The target was a Sel1 repeat family protein from Betaproteobacteria: MLTPLAEQGDGPAMWMLASMPMVRDRALSDQDFDRLHRQRAEEAARQGSAEAMFFLGCELDQEPTVAESSRYFQEAAALGHTYAKWCHGLNMLSGRGVDRNETQGLTLIREAAAEKFEGAIQFLSHAYAQGSYGFPKSTELAAEWWAKLKDKDVIPF

The starting binder was a nanobody, numbered sequentially along its chain: EVQLAESGGGLVEPGGSLRLSCAASGRSIIYMPMGWGRQAPGKQRELVATILFDGTTNYVDSVKGRFTISRDNAKNTVYLQMNSLKPEDTAVYYCNARYWDYGGRQRDSWGQGTQVTVSS

Here is the predicted structure of the unmutated complex.
């Protein structure tokens, strides 16, 4: 299944194959293995794998590559990657690696929450509880969002 | 995956202070809620302080006003300043990160713990 799709240039299949566990060649150093894996992720990302884009965003999320990291999160988010919407949304709120844009950042966070990303749900609950980011302060809306969390062993806002 | 390493525990007299540190590696903590939990002998681990990605903090009632959680995103580190310590604060303290794996499933990562003992 995956091999024929990857040979046809399907980015998601290329990334799934690159990510599968395989017997590590003991002659490869950790650095050589990481470099090869990174190169395959970059190729899969060029071929449309939002998961590979997200992986690269995480790997580059430090100076001096924060701007490149943000671009990968942006590209993955544009393809519908929920976790990347969360990361890119937060980056846009703060201006990390991308120009600050609260409106678009909040739009991405709302999309991630609608897709049931629990970090984004927690964000919205908190924003209503505090009246942050231009949200109306509303204990009722904060509680409604809080109730959507599956794991409630965190300290409530 | 995120790795957490706690330090700063020790033996202290009642009313004393300690500052715990949690060094994170593997991923930037900037996108994650972070926290401190504790486990006293014979009890379940409980979260006592949390800090969100925007710096907002929350505490359980038993530590409010005495404990302060903070984060330094540039150092990828979270702190717990514990003041006015009481014997009931005696526990192993664990750093917590709430993150999401590549499949989008929520995970908790916990460190190895650091012992805090308040003599009675």
């Amino acid at each position: 299944m995956l091999t024929p799709l990857a040979e046809q240039g399907d980015g998601p299949a290329m990334w799934m194959l690159a990510s599968m566990p395989m017997v590590r060649d003991r002659a490869l150093s950790d650095q050589d293995f990481d470099r090869l894996h990174r190169q395959r992720a970059e190729e899969a990302a060029r071929q449309g794998s939002a998961e590979a884009m997200f992986f690269l965003g995480c790997e580059l999320d430090q100076e001096p590559t924060v701007a490149e990291s943000s671009r990968y999160f942006q590209e993955a988010a544009a393809l519908g990657h929920t976790y990347a919407k969360w990361c890119h949304g937060l980056n846009m709120l703060s201006g990390r690696g991308v120009d600050r844009n609260e409106t678009q950042g909040l739009t991405l966070i709302r999309e991630a929450a609608a897709e049931k990303f629990e970090g984004a749900i927690q964000f919205l609950s908190h924003a209503y509880a505090q009246g942050s980011y231009g949200f109306p302060k509303s204990t009722e809306l904060a509680a409604e969002w809080w109730a959507k969390l599956k794991d409630k062993d965190v300290i409530p806002f | 995956e995120v790795q957490l390493a706690e330090s700063g525990g020790g033996l202290v007299e009642p009313g004393g202070s300690l500052r715990l540190s949690c060094a994170a590696s593997g991923r930037s903590i900037i996108y994650m809620p972070m926290g401190w939990g504790r486990q006293a002998p014979g009890k379940q681990r409980e979260l006592v302080a949390t800090i969100l990605f925007d710096g907002t903090t929350n505490y359980v009632d038993s530590v409010k006003g005495r404990f302060t959680i903070s984060r330094d995103n540039a150092k990828n580190t979270v702190y717990l300043q514990m003041n006015s310590l009481k014997p009931e604060d005696t526990a192993v303290y664990y750093c917590n990160a709430r993150y999401w794996d590549y499949g989008g499933r929520q995970r908790d990562s916990w460190g190895q713990g650091t012992q805090v003992t308040v003599s009675s």

All structures and binding effects described here were computed, and would need confirming by experiment.

Incorporating L52T/N58R was predicted to reduce affinity. In the binder's CDR2, Leu52 had rested against the target's His126 and Phe157, and Asn58 against its Ile155 and Phe157. The mutant could not be placed reliably. A smaller, polar threonine and a long, charged arginine may both have suited this largely hydrophobic patch poorly, and the starting design remained the running best.

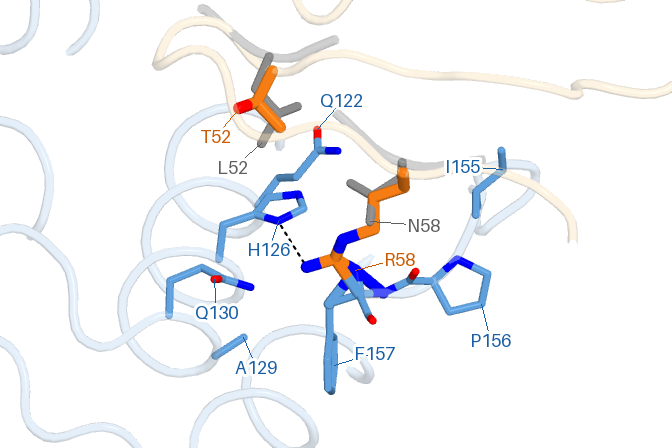
L52T/N58R near the target's His126, Ile155 and Phe157, with old side chains in gray, new ones in orange and target residues in blue. Each close-up shows one of several predicted models, with close polar atoms joined by dashes; the discussion ignores those that don't recur across predictions.

Carrying Y102K/Q106P, the binder was expected to bind about as well as the running best. In CDR3, Tyr102 had lain against the target's Phe55 and Cys58, whereas lysine only grazed its Glu51. Proline gave up the hydrogen bond from Gln106 to the target's Glu118 but still touched that residue. Neither original interaction seemed essential, and the pair was not kept.

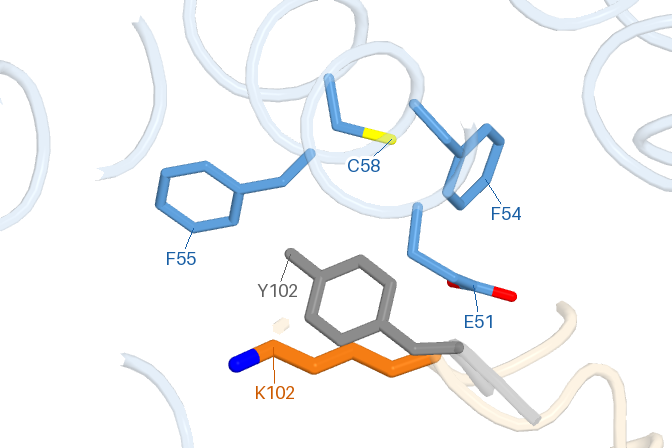
Y102K beside the target's Glu51, Phe55 and Cys58.

For the L52K/D108T mutant, predicted affinity declined sharply, and no dependable binding mode emerged. Threonine removed a CDR3 charge that had sat close to the target's like-charged Asp151 and Asp153, which should ordinarily help. Lysine, however, put a charge where leucine had met the target's His126 and Phe157. That seemed the likelier problem, though neither change was tested alone.

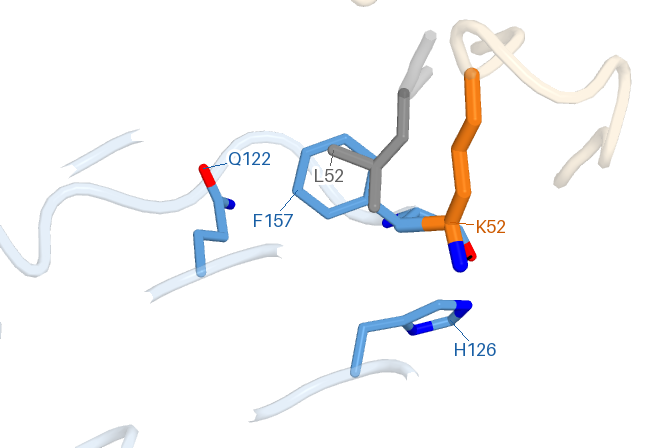
L52K with the target's Gln122, His126 and Phe157.

The binder bearing D101N stuck to the target about as well as the running best in the model, and was set aside. Asp101, in CDR3, had no lasting partner, and asparagine merely brushed the target's Tyr83. Nearby, the binder's Trp100 gained contact with the target's Trp86 and Glu118, and its Gly104 formed a main-chain hydrogen bond with Glu118, while its Tyr102 left the target's Phe55. The loop apparently traded contacts for no net benefit.

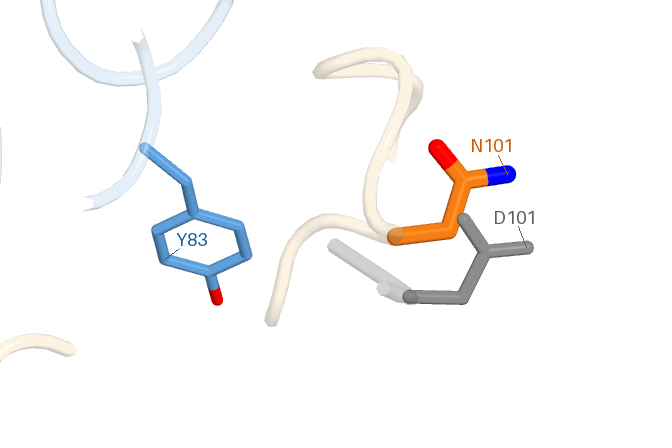
D101N next to the target's Tyr83.

Incorporating Y31F/W100F was predicted to reduce affinity greatly. Tyr31, in CDR1, had nestled among the target's Phe73, Cys87 and Leu90 while hydrogen bonding to its Asp61 and Asn91. Trp100, in CDR3, had leaned on the target's Tyr83 and Phe117. Phenylalanine lacks the tyrosine's hydroxyl and offers less surface than tryptophan, so either loss could explain why the mutant found no convincing position.

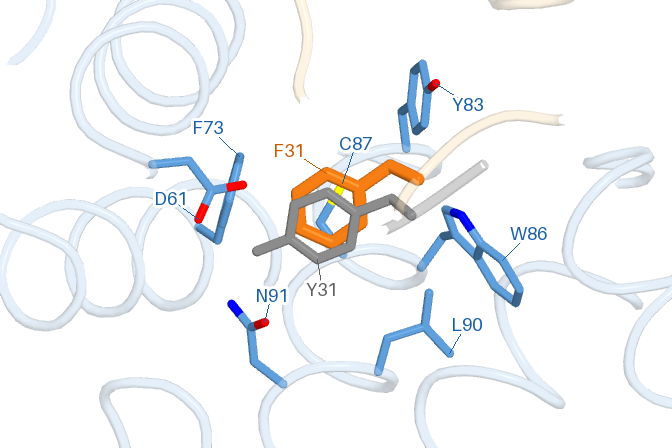
Y31F among the target's Asp61, Phe73, Trp86, Cys87, Leu90 and Asn91.

Carrying D101Y/Y102F, the binder was expected to bind worse than the running best, and its placement was uncertain. Phenylalanine preserved the ring that had met the target's Phe55 and Cys58, and even lysine had been tolerated there alongside Q106P. Suspicion therefore fell on the bulky tyrosine at 101, although the aspartate it replaced had no stable contact to lose.

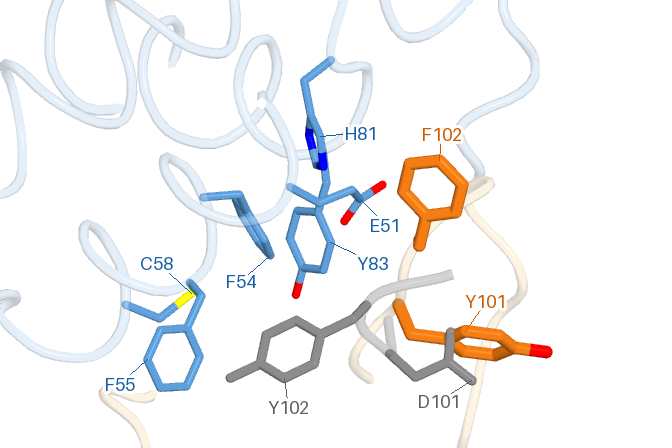
D101Y/Y102F laid onto the earlier design's pose, near the target's Phe55, Cys58 and Tyr83.

For the T50Y/D108N mutant, computed affinity declined steeply, leaving no trustworthy model of the complex. Thr50, in CDR2, had touched the target's Ile155, and a tyrosine may simply have been too large for that space. Asparagine at 108 kept the shape of aspartate while removing its charge near the target's Asp151 and Asp153, so it looked the milder change.

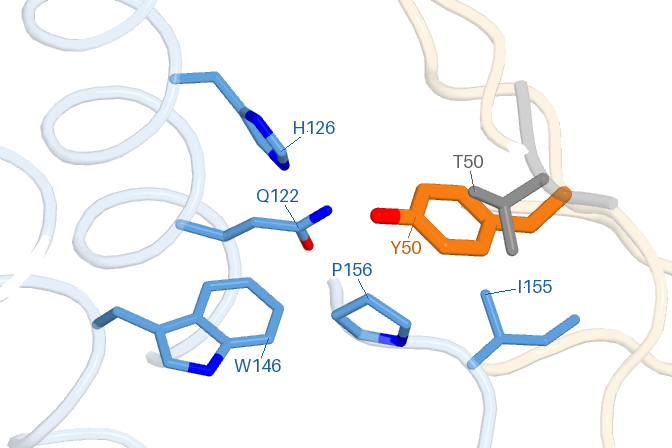
T50Y with the target's Gln122, His126, Ile155 and Pro156.

The binder bearing S28Y was predicted to stick far worse than the running best. Ser28, in CDR1, had sat against Asp61 in a target loop. With tyrosine there, the binder could not be docked with any certainty. As this was a single change, the cost belonged to position 28, most plausibly because a large ring crowded the loop.

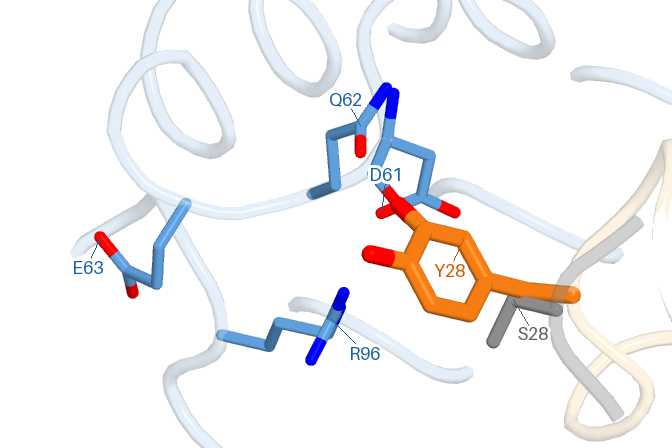
S28Y near the target's Asp61, Gln62, Glu63 and Arg96.

Incorporating I30M/D101S was expected to reduce affinity, and the resulting pose was unreliable. Ile30, in CDR1, had lain against the target's Arg96, and a flexible methionine may have supported that contact less well than a branched side chain. Serine at 101 replaced a residue with no firm partner, though an effect on the shape of CDR3 could not be excluded.

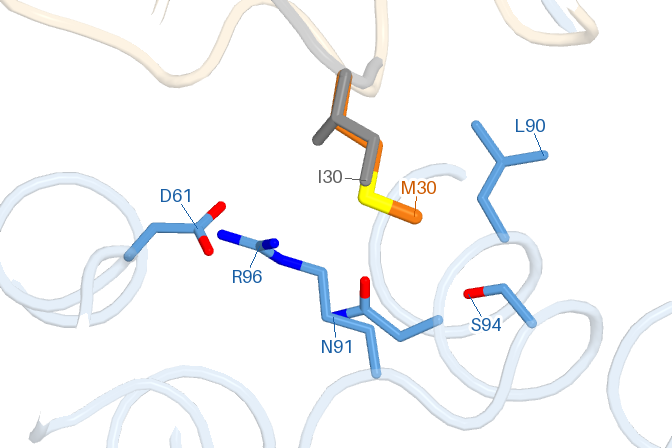
I30M beside the target's Leu90, Ser94 and Arg96.

Carrying P33I, the binder was predicted to bind better, and it became the running best. Both proline and isoleucine at this CDR1 position only skimmed the target's Gln122, and the binder's Tyr31 actually lost its contact with the target's Phe73 and its backbone hydrogen bond to Trp86. The contacts did not explain the gain. Isoleucine restores a backbone NH and favors extended strands, so it may have helped the binder's own conformation.

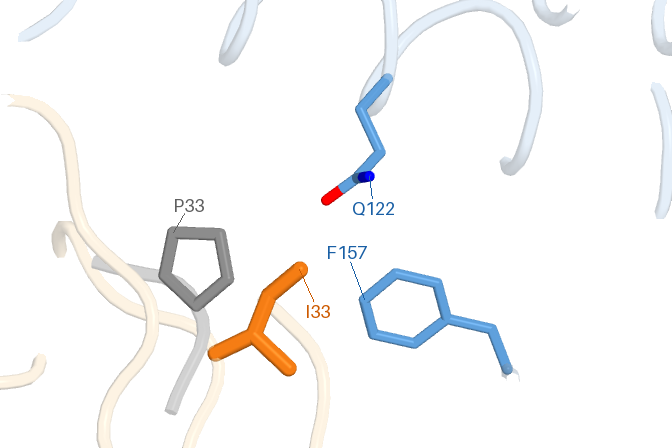
P33I with the target's Gln122 and Phe157.

For the D108N mutant, predicted affinity held roughly steady, and the change was not kept. In this background neither aspartate nor asparagine engaged the target consistently, although the binder's Arg98 gained a hydrogen bond to the backbone of the target's Val154, which its Gln106 also now touched. Removing the charge thus achieved little, and the result pointed to T50Y as the likely cause of the earlier loss with T50Y/D108N.

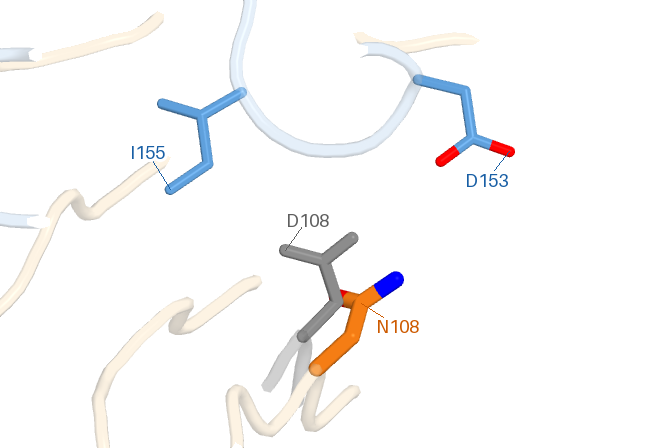
D108N near the target's Asp153 and Ile155.

The binder bearing M32Y/D108S was expected to stick better than the running best, and both changes were carried forward. Neither position held a persistent contact before or after, so any effect was probably indirect. In CDR1, Arg27 exchanged a hydrogen bond to the target's Tyr83 for a salt bridge to its Asp61 and contact with Cys58. The backbone of the binder's Ser28 also bonded to Asp61, while its Tyr31 lost that bond and its Trp100 stopped leaning on Tyr83. Tyr32 may have reshaped CDR1, but its contribution was not isolated.

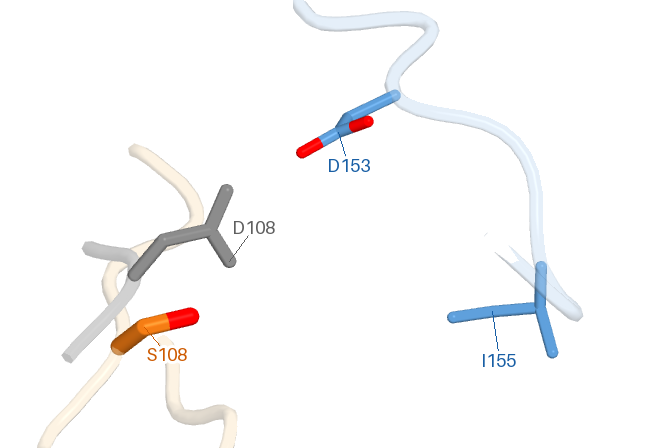
D108S near the target's Asp153 and Ile155.

Incorporating L52Y/Y99F was predicted to boost affinity, giving a new running best. Tyr52 lay against the target's His126 as leucine had, and an aromatic ring may make a better partner for histidine. Position 99, in CDR3, stayed clear of the target. The binder's Tyr31 regained its bond to the target's Asp61 as Ser28 lost its own, Ile30 reached the target's Ser94, and Thr56 moved from the target's His126 to Gln130. The credit could not be divided between the changes.

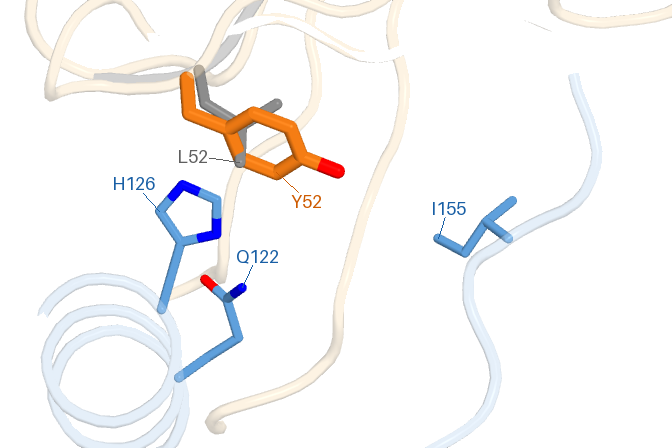
L52Y with the target's Gln122, His126 and Ile155.

Carrying S28F/F99L, the binder was expected to bind much worse than the running best. Ser28 had by now been touching the target's Arg96, and phenylalanine spread across Asp61 and Gln62 as well, while Leu99 remained out of contact. The binder lost the salt bridge from Arg27 to the target's Asp61 and the backbone bond from Phe53 to its Tyr133, despite new CDR3 bonds to Glu118. Together with S28Y, this suggested that a ring at 28 disturbs its neighbors, though F99L may have contributed.

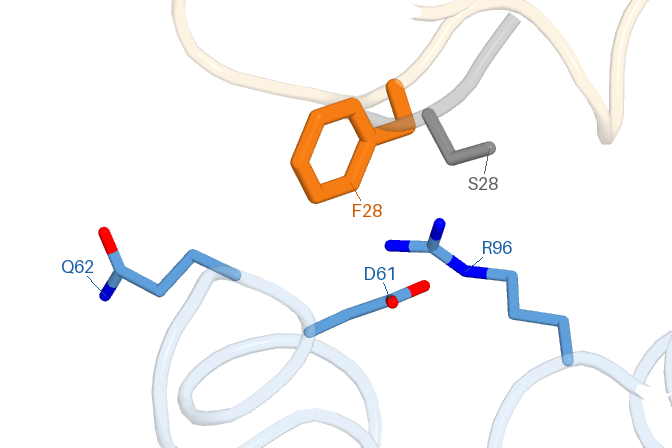
S28F against the target's Asp61, Gln62 and Arg96.

For the S108N mutant, computed affinity was essentially unchanged, so serine stayed. Both residues made only glancing contact with the target's Ile155, and the binder's Gln106 slipped off the target's Val154. With asparagine now matching both aspartate and serine, position 108 seemed to matter little, which strengthened the indirect case for Tyr32.

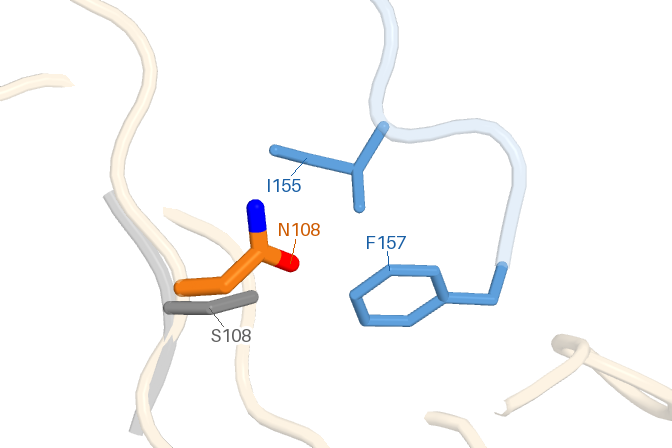
S108N near the target's Ile155 and Phe157.

The binder bearing I33P/Y52L was predicted to stick far worse than the running best, and these reversions were not adopted. Position 33 still hardly reached the target's Gln122, and 52 still met its His126, but the pose shifted. The binder's Arg27, Ser28 and Ile30 lost their respective contacts with the target's Asp61, Arg96 and Ser94, and gains at its Trp86, Asp153 and Ile155 apparently did not compensate. The result supported keeping Ile33 and Tyr52, perhaps for how they seated the binder.

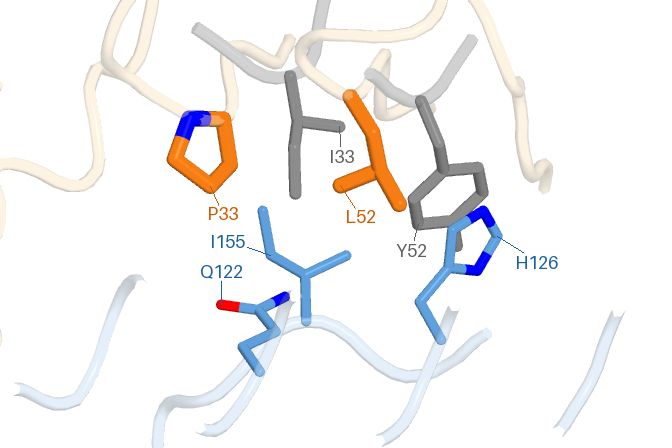
I33P/Y52L with the target's Gln122, His126 and Ile155.

Incorporating F53P/W100D was expected to boost affinity, and the mutant became the running best in a shifted pose. In CDR2, proline kept the contacts of Phe53 with the target's Trp86 and Leu90 but gave up Phe123 and the backbone bond to Tyr133. Asp100 retained the tryptophan's backbone bond to the target's Tyr83 and added hydrogen bonds to the backbone of Glu118 and Gly119. These residues begin a helix, where exposed NH groups suit a carboxylate, although the benefit could not be separated from that of Pro53. The binder's Tyr31 recovered its contacts with the target's Phe73 and Trp86, while the Arg27 salt bridge was lost.

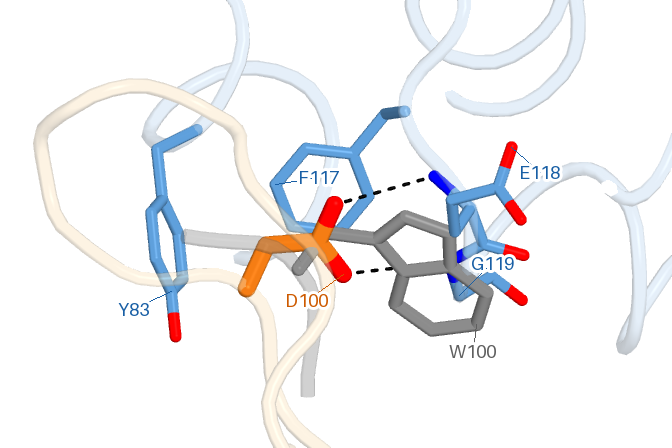
W100D with the old binder laid onto the new pose, beside the target's Tyr83, Phe117, Glu118 and Gly119.

That mutant was the best overall. It carried M32Y/P33I/L52Y/F53P/Y99F/W100D/D108S, had a confidently modelled interface and was predicted to bind far better than the starting design: EVQLAESGGGLVEPGGSLRLSCAASGRSIIYYIMGWGRQAPGKQRELVATIYPDGTTNYVDSVKGRFTISRDNAKNTVYLQMNSLKPEDTAVYYCNARFDDYGGRQRSSWGQGTQVTVSS

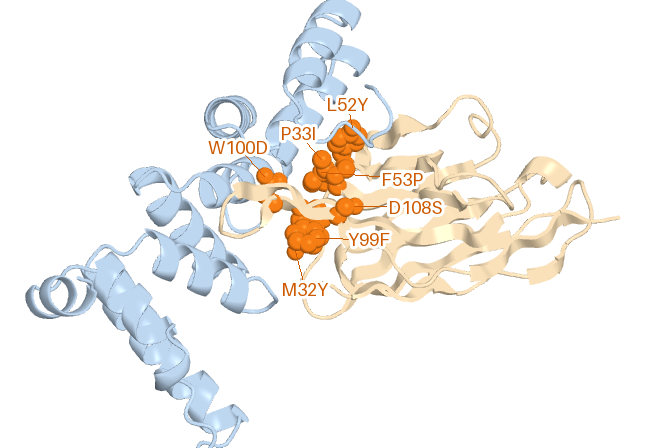
The whole final complex, with the target in pale blue, the binder in pale orange and side chains that differ from the start as orange spheres.

Taken together, the predictions favored a tyrosine at binder position 31, set among the target's Phe73, Cys87 and Leu90 and hydrogen bonded to its Asp61 and Asn91, with a compact nonpolar Pro53 against its Trp86 and Leu90. Along the target helix carrying Gly119, Gln122, Phe123 and His126, they favored isoleucine at 33 and tyrosine at 52, the latter finally hydrogen bonding to Gln122. Aspartate at 100, in combination with Pro53, suited the start of that helix.

Several unchanged binder residues completed the interface. Arg98 formed a salt bridge to the target's Asp151, Asp54 and Thr56 bonded to its Tyr133 and His126 respectively, and Asn58 bonded to the backbone of its Pro156 and Phe157. The framework residues Leu47 and Val60 gave nonpolar cover to the target's Val154 and Ile155.

The predictions argued against an aromatic ring at 28 and, less directly because the changes came in pairs, against bulk at 50, threonine or lysine at 52, and loss of the Tyr31 hydroxyl. Positions 101, 102, 106 and 108 tolerated some changes with little predicted effect. Overall, the models favored side chains that fitted the available space and met the target's hydrogen-bonding groups, with added contact alone being no guarantee of a gain.